The target is an EthD family reductase from a Thermoproteota archaeon, or possibly one domain of it. The site spans a helical stretch, a neighbouring strand and the loops around them, mixing hydrophobic side chains with charged ones.

Target sequence: MYKIFVIYPKPSNVQSFDEHYEKVHIELVKRLPKLKKLRINKIIGTPTGEAEYYLIAELLFDSKQDLETALNSKEMKEAARDAMKISEGKMKVFFAEEYEKV

The starting design is an 87-residue minibinder: SEEEREKLREALEEIRELVEENPEDMSPRELFFTALNVFAEEFEDESAEIRRLIFDELFETWDEIGSLDGFSLDTVREIVEELEELV

Predicted structure:
Amino acid sequence: MYKIFVIYPKPSNVQSFDEHYEKVHIELVKRLPKLKKLRINKIIGTPTGEAEYYLIAELLFDSKQDLETALNSKEMKEAARDAMKISEGKMKVFFAEEYEKV
Amino acid sequence: SEEEREKLREALEEIRELVEENPEDMSPRELFFTALNVFAEEFEDESAEIRRLIFDELFETWDEIGSLDGFSLDTVREIVEELEELV
């Protein structure tokens, strides 16, 4: 599977971020064409203490073509613009192919 | 400021280098989000006002061209030139 990682640093106001993410942002992401699954990972810490990253989202797609279709959509423009706003311009985006080894 | 303009030029050069190092051609979509990452990294320690200005210009450009299919290194250079006038 192919995925988009969206990495959010710790927001200035955690309560405001969480409220907006849950009530608004997730609904924007659900509108993405070809999206198979959304995984939301809240970072709970590191071995040495608090993490500089607060939340990592994973957007899963069945193929690279489906990922490209989503990236070019108006729905992605809306979702990415909202993500940049709530991350205060600090979010990072990565593309990956999922590889599983048992 | 001139420091901010220099950072914009450094970001452009880094984006160009990443495109050249890619063994497969980078798609216009991949280029847009690559540019977004590079700008976010280069301006991480700058004010929220500067970061907002940069991402606003990126998304306004997407609005203007209607589709990322035409997004290119020339597009990134034009964005940098526009931002240089504003900082």
């Amino acid at each position: 599977m192919y995925k988009i990682f969206v990495i959010y640093p710790k927001p200035s106001n955690v309560q405001s971020f969480d409220e907006h993410y849950e009530k608004v942002h997730i609904e924007l992401v659900k509108r993405l064409p070809k999206l198979k699954k959304l995984r939301i990972n809240k970072i709970i810490g590191t071995p040495t203490g608090e993490a500089e990253y607060y939340l990592i989202a994973e957007l899963l797609f069945d193929s690279k073509q489906d990922l490209e279709t989503a990236l070019n959509s108006k729905e992605m423009k809306e979702a990415a613009r909202d993500a940049m706003k709530i991350s205060e311009g600090k979010m990072k985006v990565f593309f990956a192919e999922e590889y599983e080894k048992v | 400021s001139e420091e901010e303009r220099e950072k914009l030029r450094e970001a452009l050069e880094e984006i160009r280098e990443l495109v050249e190092e890619n063994p497969e051609d980078m798609s216009p979509r991949e280029l847009f989000f690559t540019a977004l990452n590079v700008f976010a990294e280069e301006f991480e320690d700058e004010s929220a006002e500067i970061r907002r200005l940069i991402f606003d210009e990126l998304f306004e450009t997407w609005d203007e061209i209607g589709s990322l299919d035409g997004f290119s290194l020339d597009t990134v250079r034009e964005i940098v030139e526009e931002l240089e006038e504003l900082v």

The binder approaches mainly through its second and third helices and nearby loops. All structures here are models, and every verdict on binding comes from a computed assessment of the interface, not from a measurement. Each candidate is made from, and compared with, the best design so far, called the baseline.

What happens when the binder takes F33Q in helix 2 and E44A in the following loop? Predicted affinity falls steeply, and no reliable bound arrangement emerges. In the baseline, Phe33 rests against the target's Leu71, Ala80, Val93 and Phe95, while Glu44 forms a salt bridge with the target's Lys92. Polar glutamine seems a poor match for that greasy patch, and alanine cannot pair with a lysine, but the two effects cannot be separated.

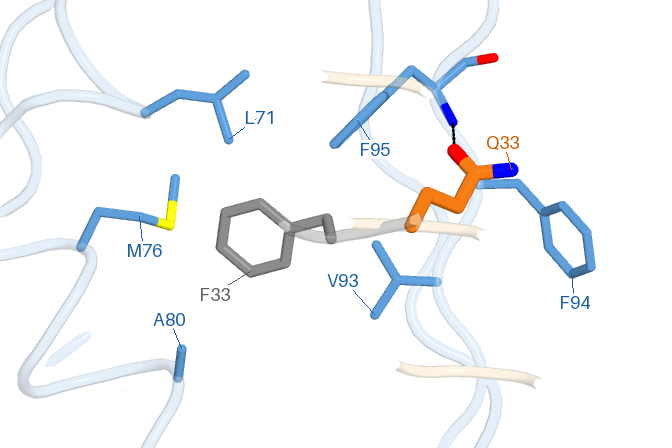
F33Q, with the old side chain in gray, the new one in orange and target residues, including Leu71, Ala80, Val93 and Phe95, in blue. The close-ups each come from a single predicted structure, whose polar contacts are dashed; the text counts only contacts that most of the models share.

How does A40M, in helix 2, fare? It is expected to hurt badly. Ala40 only grazes the target's Gly89, Met91 and Lys92, whereas methionine presses against Met84 and Gly89. The binder's Phe59 gains the target's Lys77, but its Phe33 loses Val93, its Leu36 loses Met91 and its Glu41 loses a salt bridge to Lys92. The larger side chain may wedge the helix away from the strand.

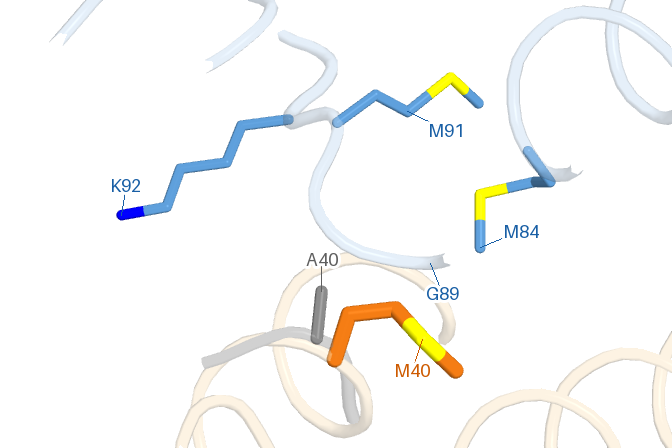
A40M beside the target's Met84, Gly89, Met91 and Lys92.

What about L68M, in the loop after helix 3? This mutation is predicted to diminish binding sharply. The binder's Leu68 makes a backbone hydrogen bond to the target's Asn72, while methionine holds no lasting contact. The binder's Asp69 also loses its bond to Asn72, its Arg29 a salt bridge to Glu68, and its Trp62 contact with Met76. Since methionine has the same backbone, leucine's branched shape probably helps position the loop.

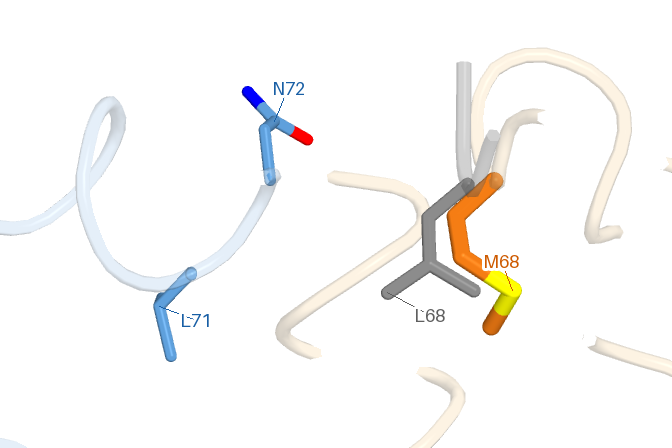
L68M near the target's Leu71 and Asn72.

What does R51N do in helix 3? Predicted affinity drops a long way. Arg51 lies along the target's Gly89 and Lys90 and hydrogen-bonds to the backbone of Glu88. Asparagine keeps only Gly89, and the binder's Asp69 loses its bond to Asn72. Arginine's reach apparently outweighs the cost of putting a positive charge near Lys90.

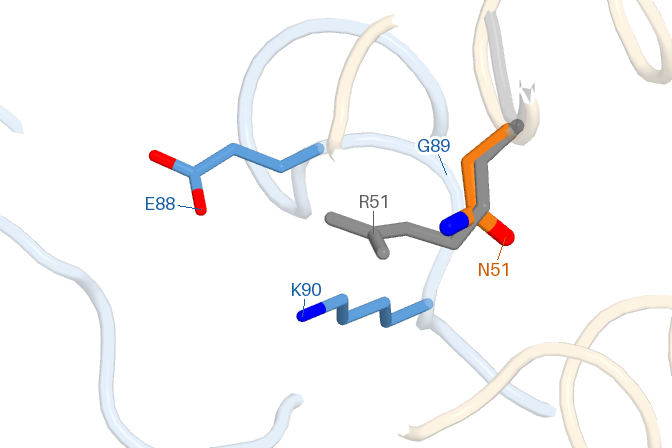
R51N with the target's Glu88, Gly89 and Lys90.

Suppose helix 2 carries both E30R and F33M? The pair is expected to hurt considerably. Glu30 pairs with the target's Lys64 but sits near the like-charged Glu68; arginine simply reverses the attraction and the repulsion. Met33 keeps the target's Leu71 and Phe95 but gives up Ala80 and Val93, and contacts with Met91, Met76 and Asn72 disappear elsewhere. Poorer hydrophobic coverage is a plausible cause, though this candidate isolates neither mutation.

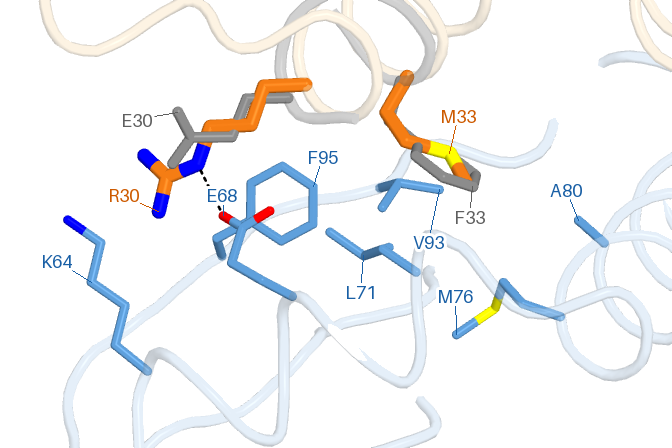
E30R and F33M among the target's Lys64, Glu68, Leu71, Ala80, Val93 and Phe95.

How does the interface respond to W62Y in helix 3? Predicted affinity falls markedly. Trp62 covers the target's Met76 and Lys77, and tyrosine retains just Lys77. The binder's Ser27 and Leu68 also lose hydrogen bonds, and its Leu36 leaves the target's Met91. The surface seems to suit tryptophan's broad double ring better than a single ring with a polar tip.

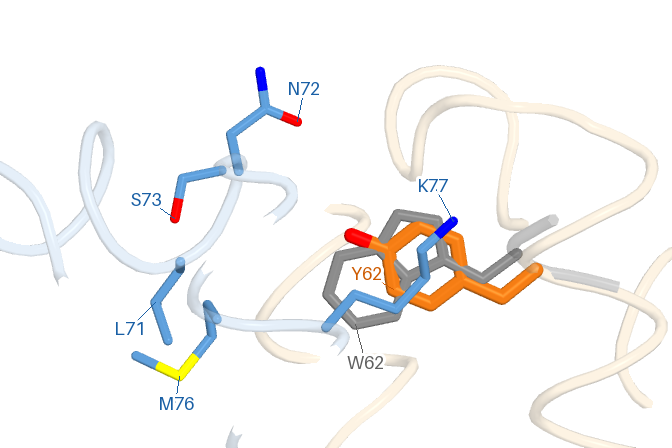
W62Y next to the target's Asn72, Met76 and Lys77.

What comes of E60D, in the same helix? Predicted affinity stays about level, and the baseline stands. Glutamate and aspartate both merely brush the target's Arg81, so shortening this acid has little to disturb.

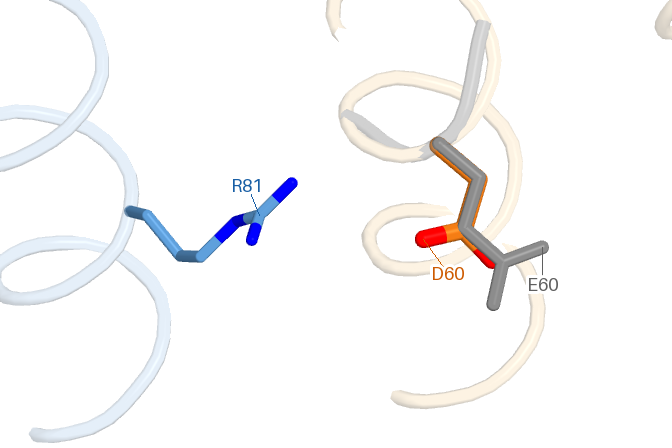
E60D and the target's Arg81.

What if L36P and A40R enter helix 2 together? They are predicted to diminish binding severely, leaving no trustworthy model of the complex. Leu36 normally nestles against the target's Met84 and Met91, with Ala40 just skimming the nearby loop and strand. Proline within a helix breaks its hydrogen bonding, and arginine adds bulk and positive charge near the target's Lys92. Either could be responsible.

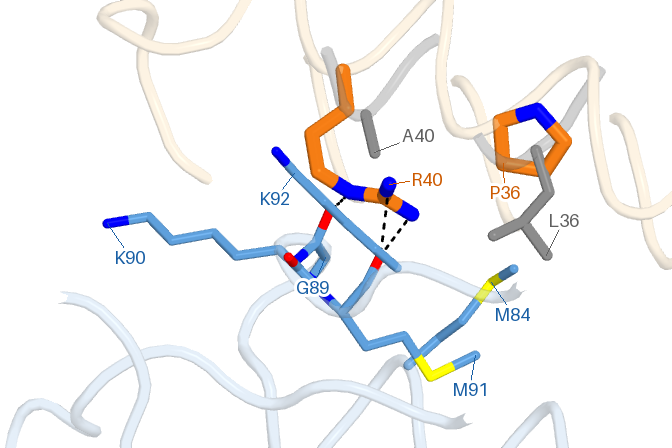
L36P and A40R near the target's Met84, Gly89, Met91 and Lys92.

And R29P, near the start of helix 2? It is expected to help, and this candidate becomes the baseline. Proline gives up arginine's packing and salt bridge with the target's Glu68 but keeps Leu71 and Asn72. The binder's Glu30 now lies against Glu68, its Phe33 reaches Met76 and its Trp62 reaches Asn72. Proline is well tolerated in a helix's first turn, and its compact ring may let the neighbours settle closer.

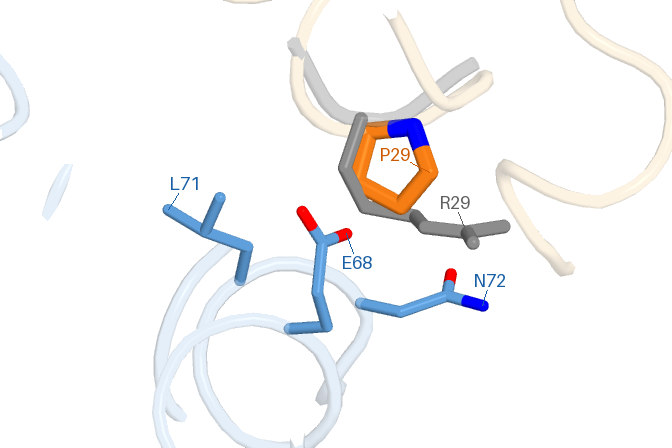
R29P with the target's Glu68, Leu71 and Asn72.

What does F33M do alone, with Pro29 in place? Predicted affinity falls heavily. Methionine still touches the target's Leu71, Val93 and Phe95, but misses Met76 and Ala80. The binder's Glu30 and Trp62 lose their new contacts, and its Glu44 loses the bridge to Lys92. Being hydrophobic is apparently not enough here: the wide aromatic ring spans the patch in a way that a thin, flexible chain does not.

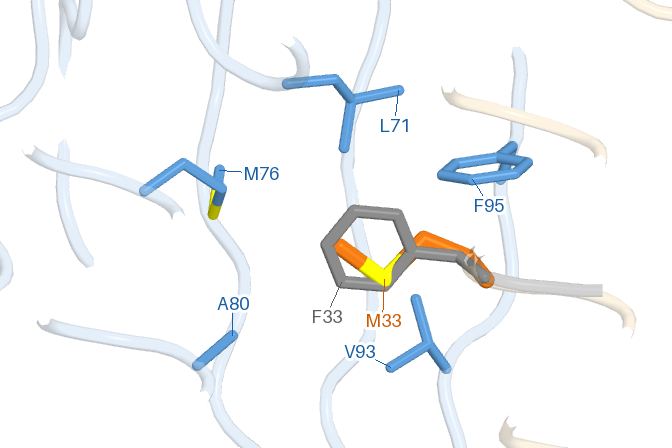
F33M among the target's Leu71, Met76, Ala80, Val93 and Phe95.

How do E41I in helix 2 and L68N in the loop work together? They are expected to hurt a great deal. Ile41 leans on the target's Lys92, which Glu41 hardly touches in the current baseline. Asn68, like methionine earlier, loses the backbone bond to the target's Asn72, and packing on Glu68, Gly89 and Asn72 fades elsewhere. The repetition casts suspicion on replacing leucine without clearing E41I.

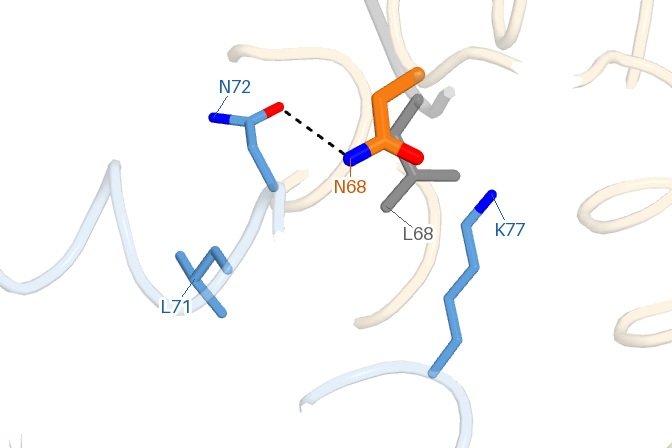
L68N near the target's Leu71, Asn72 and Lys77.

What is the effect of F55A in helix 3? Predicted affinity rises, so Ala55 joins Pro29 in the baseline. Phenylalanine touches the target's Met84 and Gly89, and alanine keeps only Met84. The contacts alone do not explain the gain. Perhaps the ring crowds this spot, or alanine's strong helical preference steadies the binder.

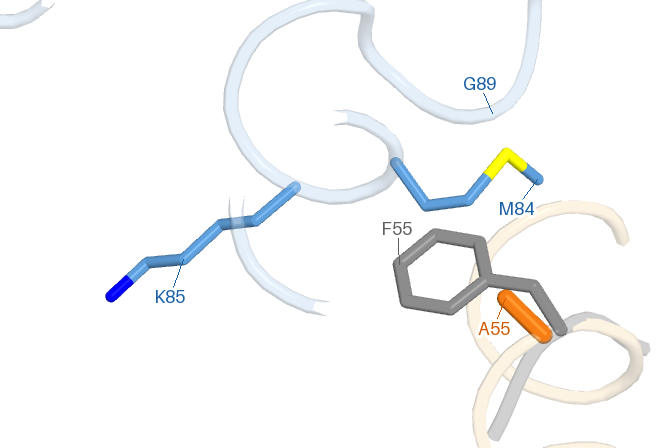
F55A beside the target's Met84, Lys85 and Gly89.

Where do F59Q and E60W, neighbours in helix 3, lead? They are predicted to diminish binding drastically, and the binder finds no dependable placement. Phe59 sits against the target's Ala80, Arg81 and Met84, with a backbone hydrogen bond to Arg81, while Glu60 is peripheral. Making that hydrophobic contact polar is the likelier problem, although the added tryptophan could contribute.

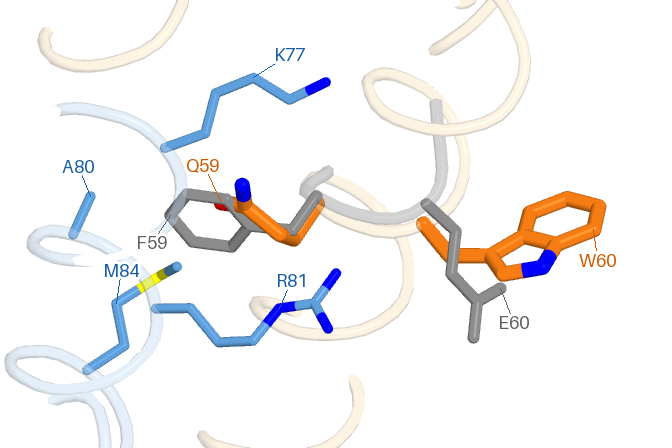
F59Q and E60W with the target's Lys77, Ala80, Arg81 and Met84.

What happens when W62Y is paired with the loop mutation S67N? Predicted affinity falls. Tyrosine keeps the target's Lys77 and hydrogen-bonds to the backbone of Ser73, but loses tryptophan's packing on Asn72 and Met76. The binder's Phe59 gains Lys77 as its Phe33 loses Val93. Serine and asparagine at binder position 67 both only skim Asn72, so the smaller ring is again the more probable cause.

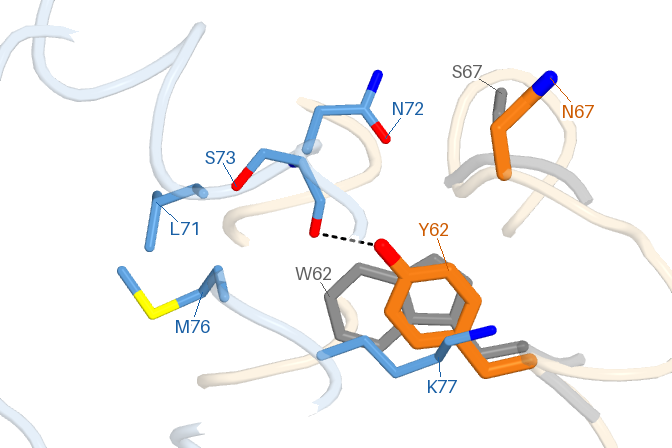
W62Y and S67N near the target's Asn72, Ser73, Met76 and Lys77.

How about D63E, in helix 3? It is expected to hurt. Asp63 forms salt bridges with both Lys77 and Arg81 of the target, while glutamate pairs with Lys77 alone. The binder's Phe59 also loses its backbone bond to Arg81, though its Leu68 gains packing on Asn72. With the charge unchanged, the shorter acid seems better placed to serve both partners.

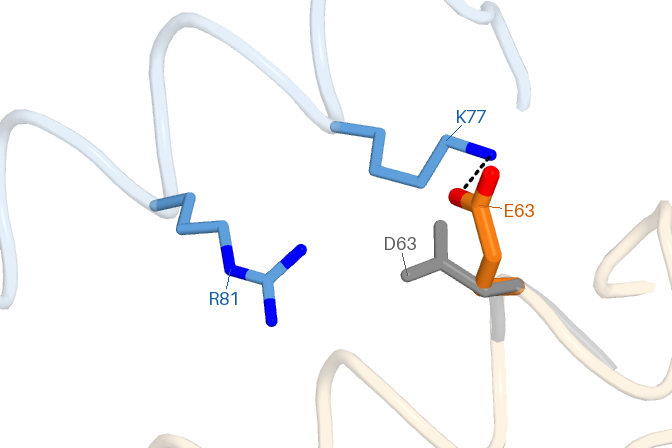
D63E with the target's Lys77 and Arg81.

What does E60S change? Predicted affinity hardly moves, and Glu60 stays. Serine drops the faint contact with the target's Arg81 along with the negative charge. Taken with E60D, this suggests that the position contributes little.

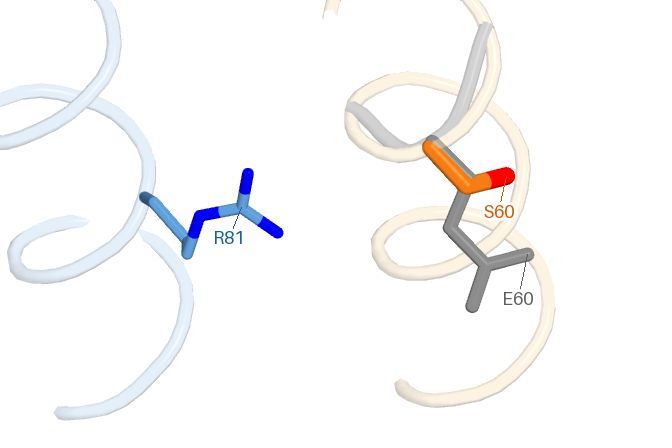
E60S and the target's Arg81.

How does F59L perform by itself? It is predicted to diminish binding greatly. Leucine holds the target's Arg81 and Met84 but loses Ala80 and the backbone bond to Arg81. The binder's Phe32 and Ser67 pick up contacts, while its Glu30, Phe33 and Trp62 shed those gained with Pro29. The aromatic ring probably fills this hollow and sets how the whole binder sits.

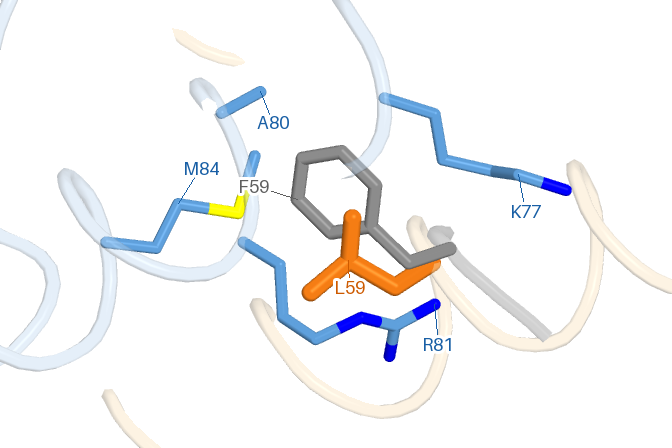
F59L among the target's Lys77, Ala80, Arg81 and Met84.

What follows from E30I in helix 2 combined with R52L in helix 3? The pair is predicted to boost binding, and both mutations enter the baseline. Ile30 keeps the packing on the target's Glu68 and Phe95 without glutamate's charge repulsion. Its salt bridge to Lys64 goes, but the binder's Asp25 takes that over. Leu52 rests on the target's Glu88, where arginine had no stable contact, and the binder's Leu68 gains packing on Asn72.

The gain comes even though the binder's Phe33 loses Val93, its Leu36 loses Met91 and its Phe59 loses the backbone bond to Arg81. Relieved repulsion and added nonpolar contact are both plausible reasons, and neither mutation can claim the credit alone.

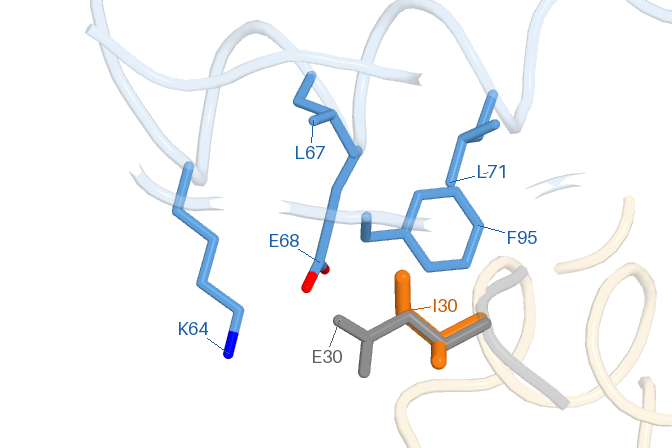
E30I beside the target's Lys64, Glu68 and Phe95.

What results from N37Q in helix 2 with A55I in helix 3? Predicted affinity falls, and the baseline is kept. Gln37 preserves asparagine's packing on the target's Lys92 and its hydrogen bond to the Val93 backbone, but no longer packs against Val93. Ile55 adds Gly89 to its Met84 contact, while the binder's Arg51 loses Gly89 and its Phe59 loses Met84, despite regaining the Arg81 bond. Crowding at position 55 would fit the F55A result, though the longer amide may share the blame.

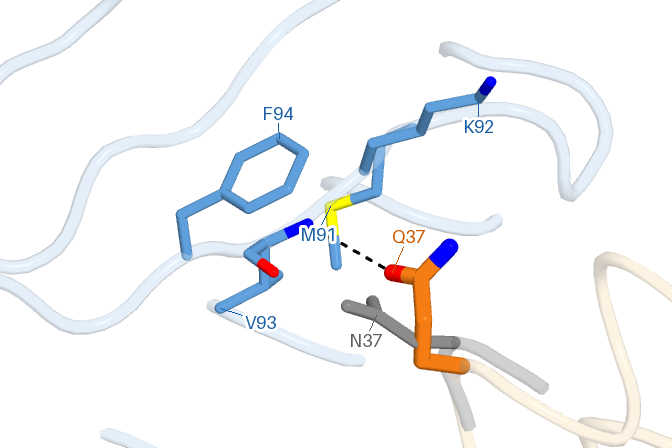
N37Q along the target's Met91, Lys92, Val93 and Phe94.

The best design overall carries R29P, E30I, R52L and F55A. It has a confidently modelled interface and is predicted to bind far better than the starting design.

Final sequence: SEEEREKLREALEEIRELVEENPEDMSPPILFFTALNVFAEEFEDESAEIRLLIADELFETWDEIGSLDGFSLDTVREIVEELEELV

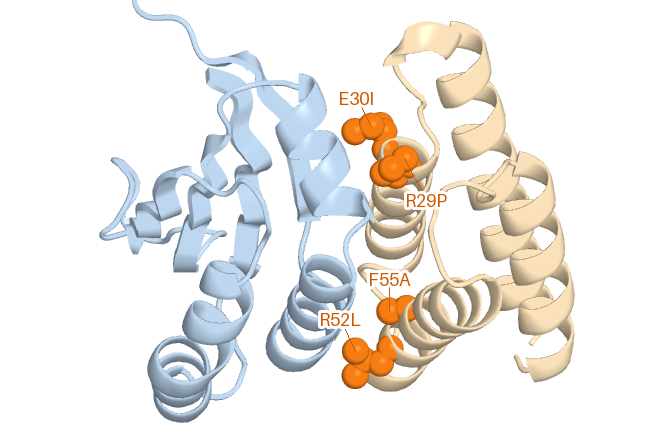
The final complex, with the target in pale blue, the binder in pale orange and side chains that differ from the start as orange spheres.

For this target, the predictions favor a core of large aromatic side chains. The binder's Phe33 covers the target's Leu71, Met76, Ala80 and Phe95, its Phe59 meets Ala80, Arg81 and Met84, and its Trp62 lies against Asn72 and Lys77. Even conservative replacements at these positions lower predicted affinity.

Around that core, they favor polar groups of the right length: the binder's Asp63 between the target's Lys77 and Arg81, and its Arg51 reaching the backbone of Glu88. Leucine at binder position 68 appears to hold its loop against Asn72. The binder's Asn37, bonded to the Val93 backbone, and Leu36, against Met84, are worth keeping, though neither is tested alone.

The models also prefer compact residues in tight places, with proline at binder position 29 and alanine at 40 and 55, and they favor the nonpolar pair Ile30 and Leu52. Position 60 accepts aspartate or serine with little effect. The things to avoid are shrinking the aromatics, lengthening Asp63, shortening Arg51, replacing Leu68, adding bulk beside the target's Met84 and Gly89, and probably placing proline in the middle of a helix.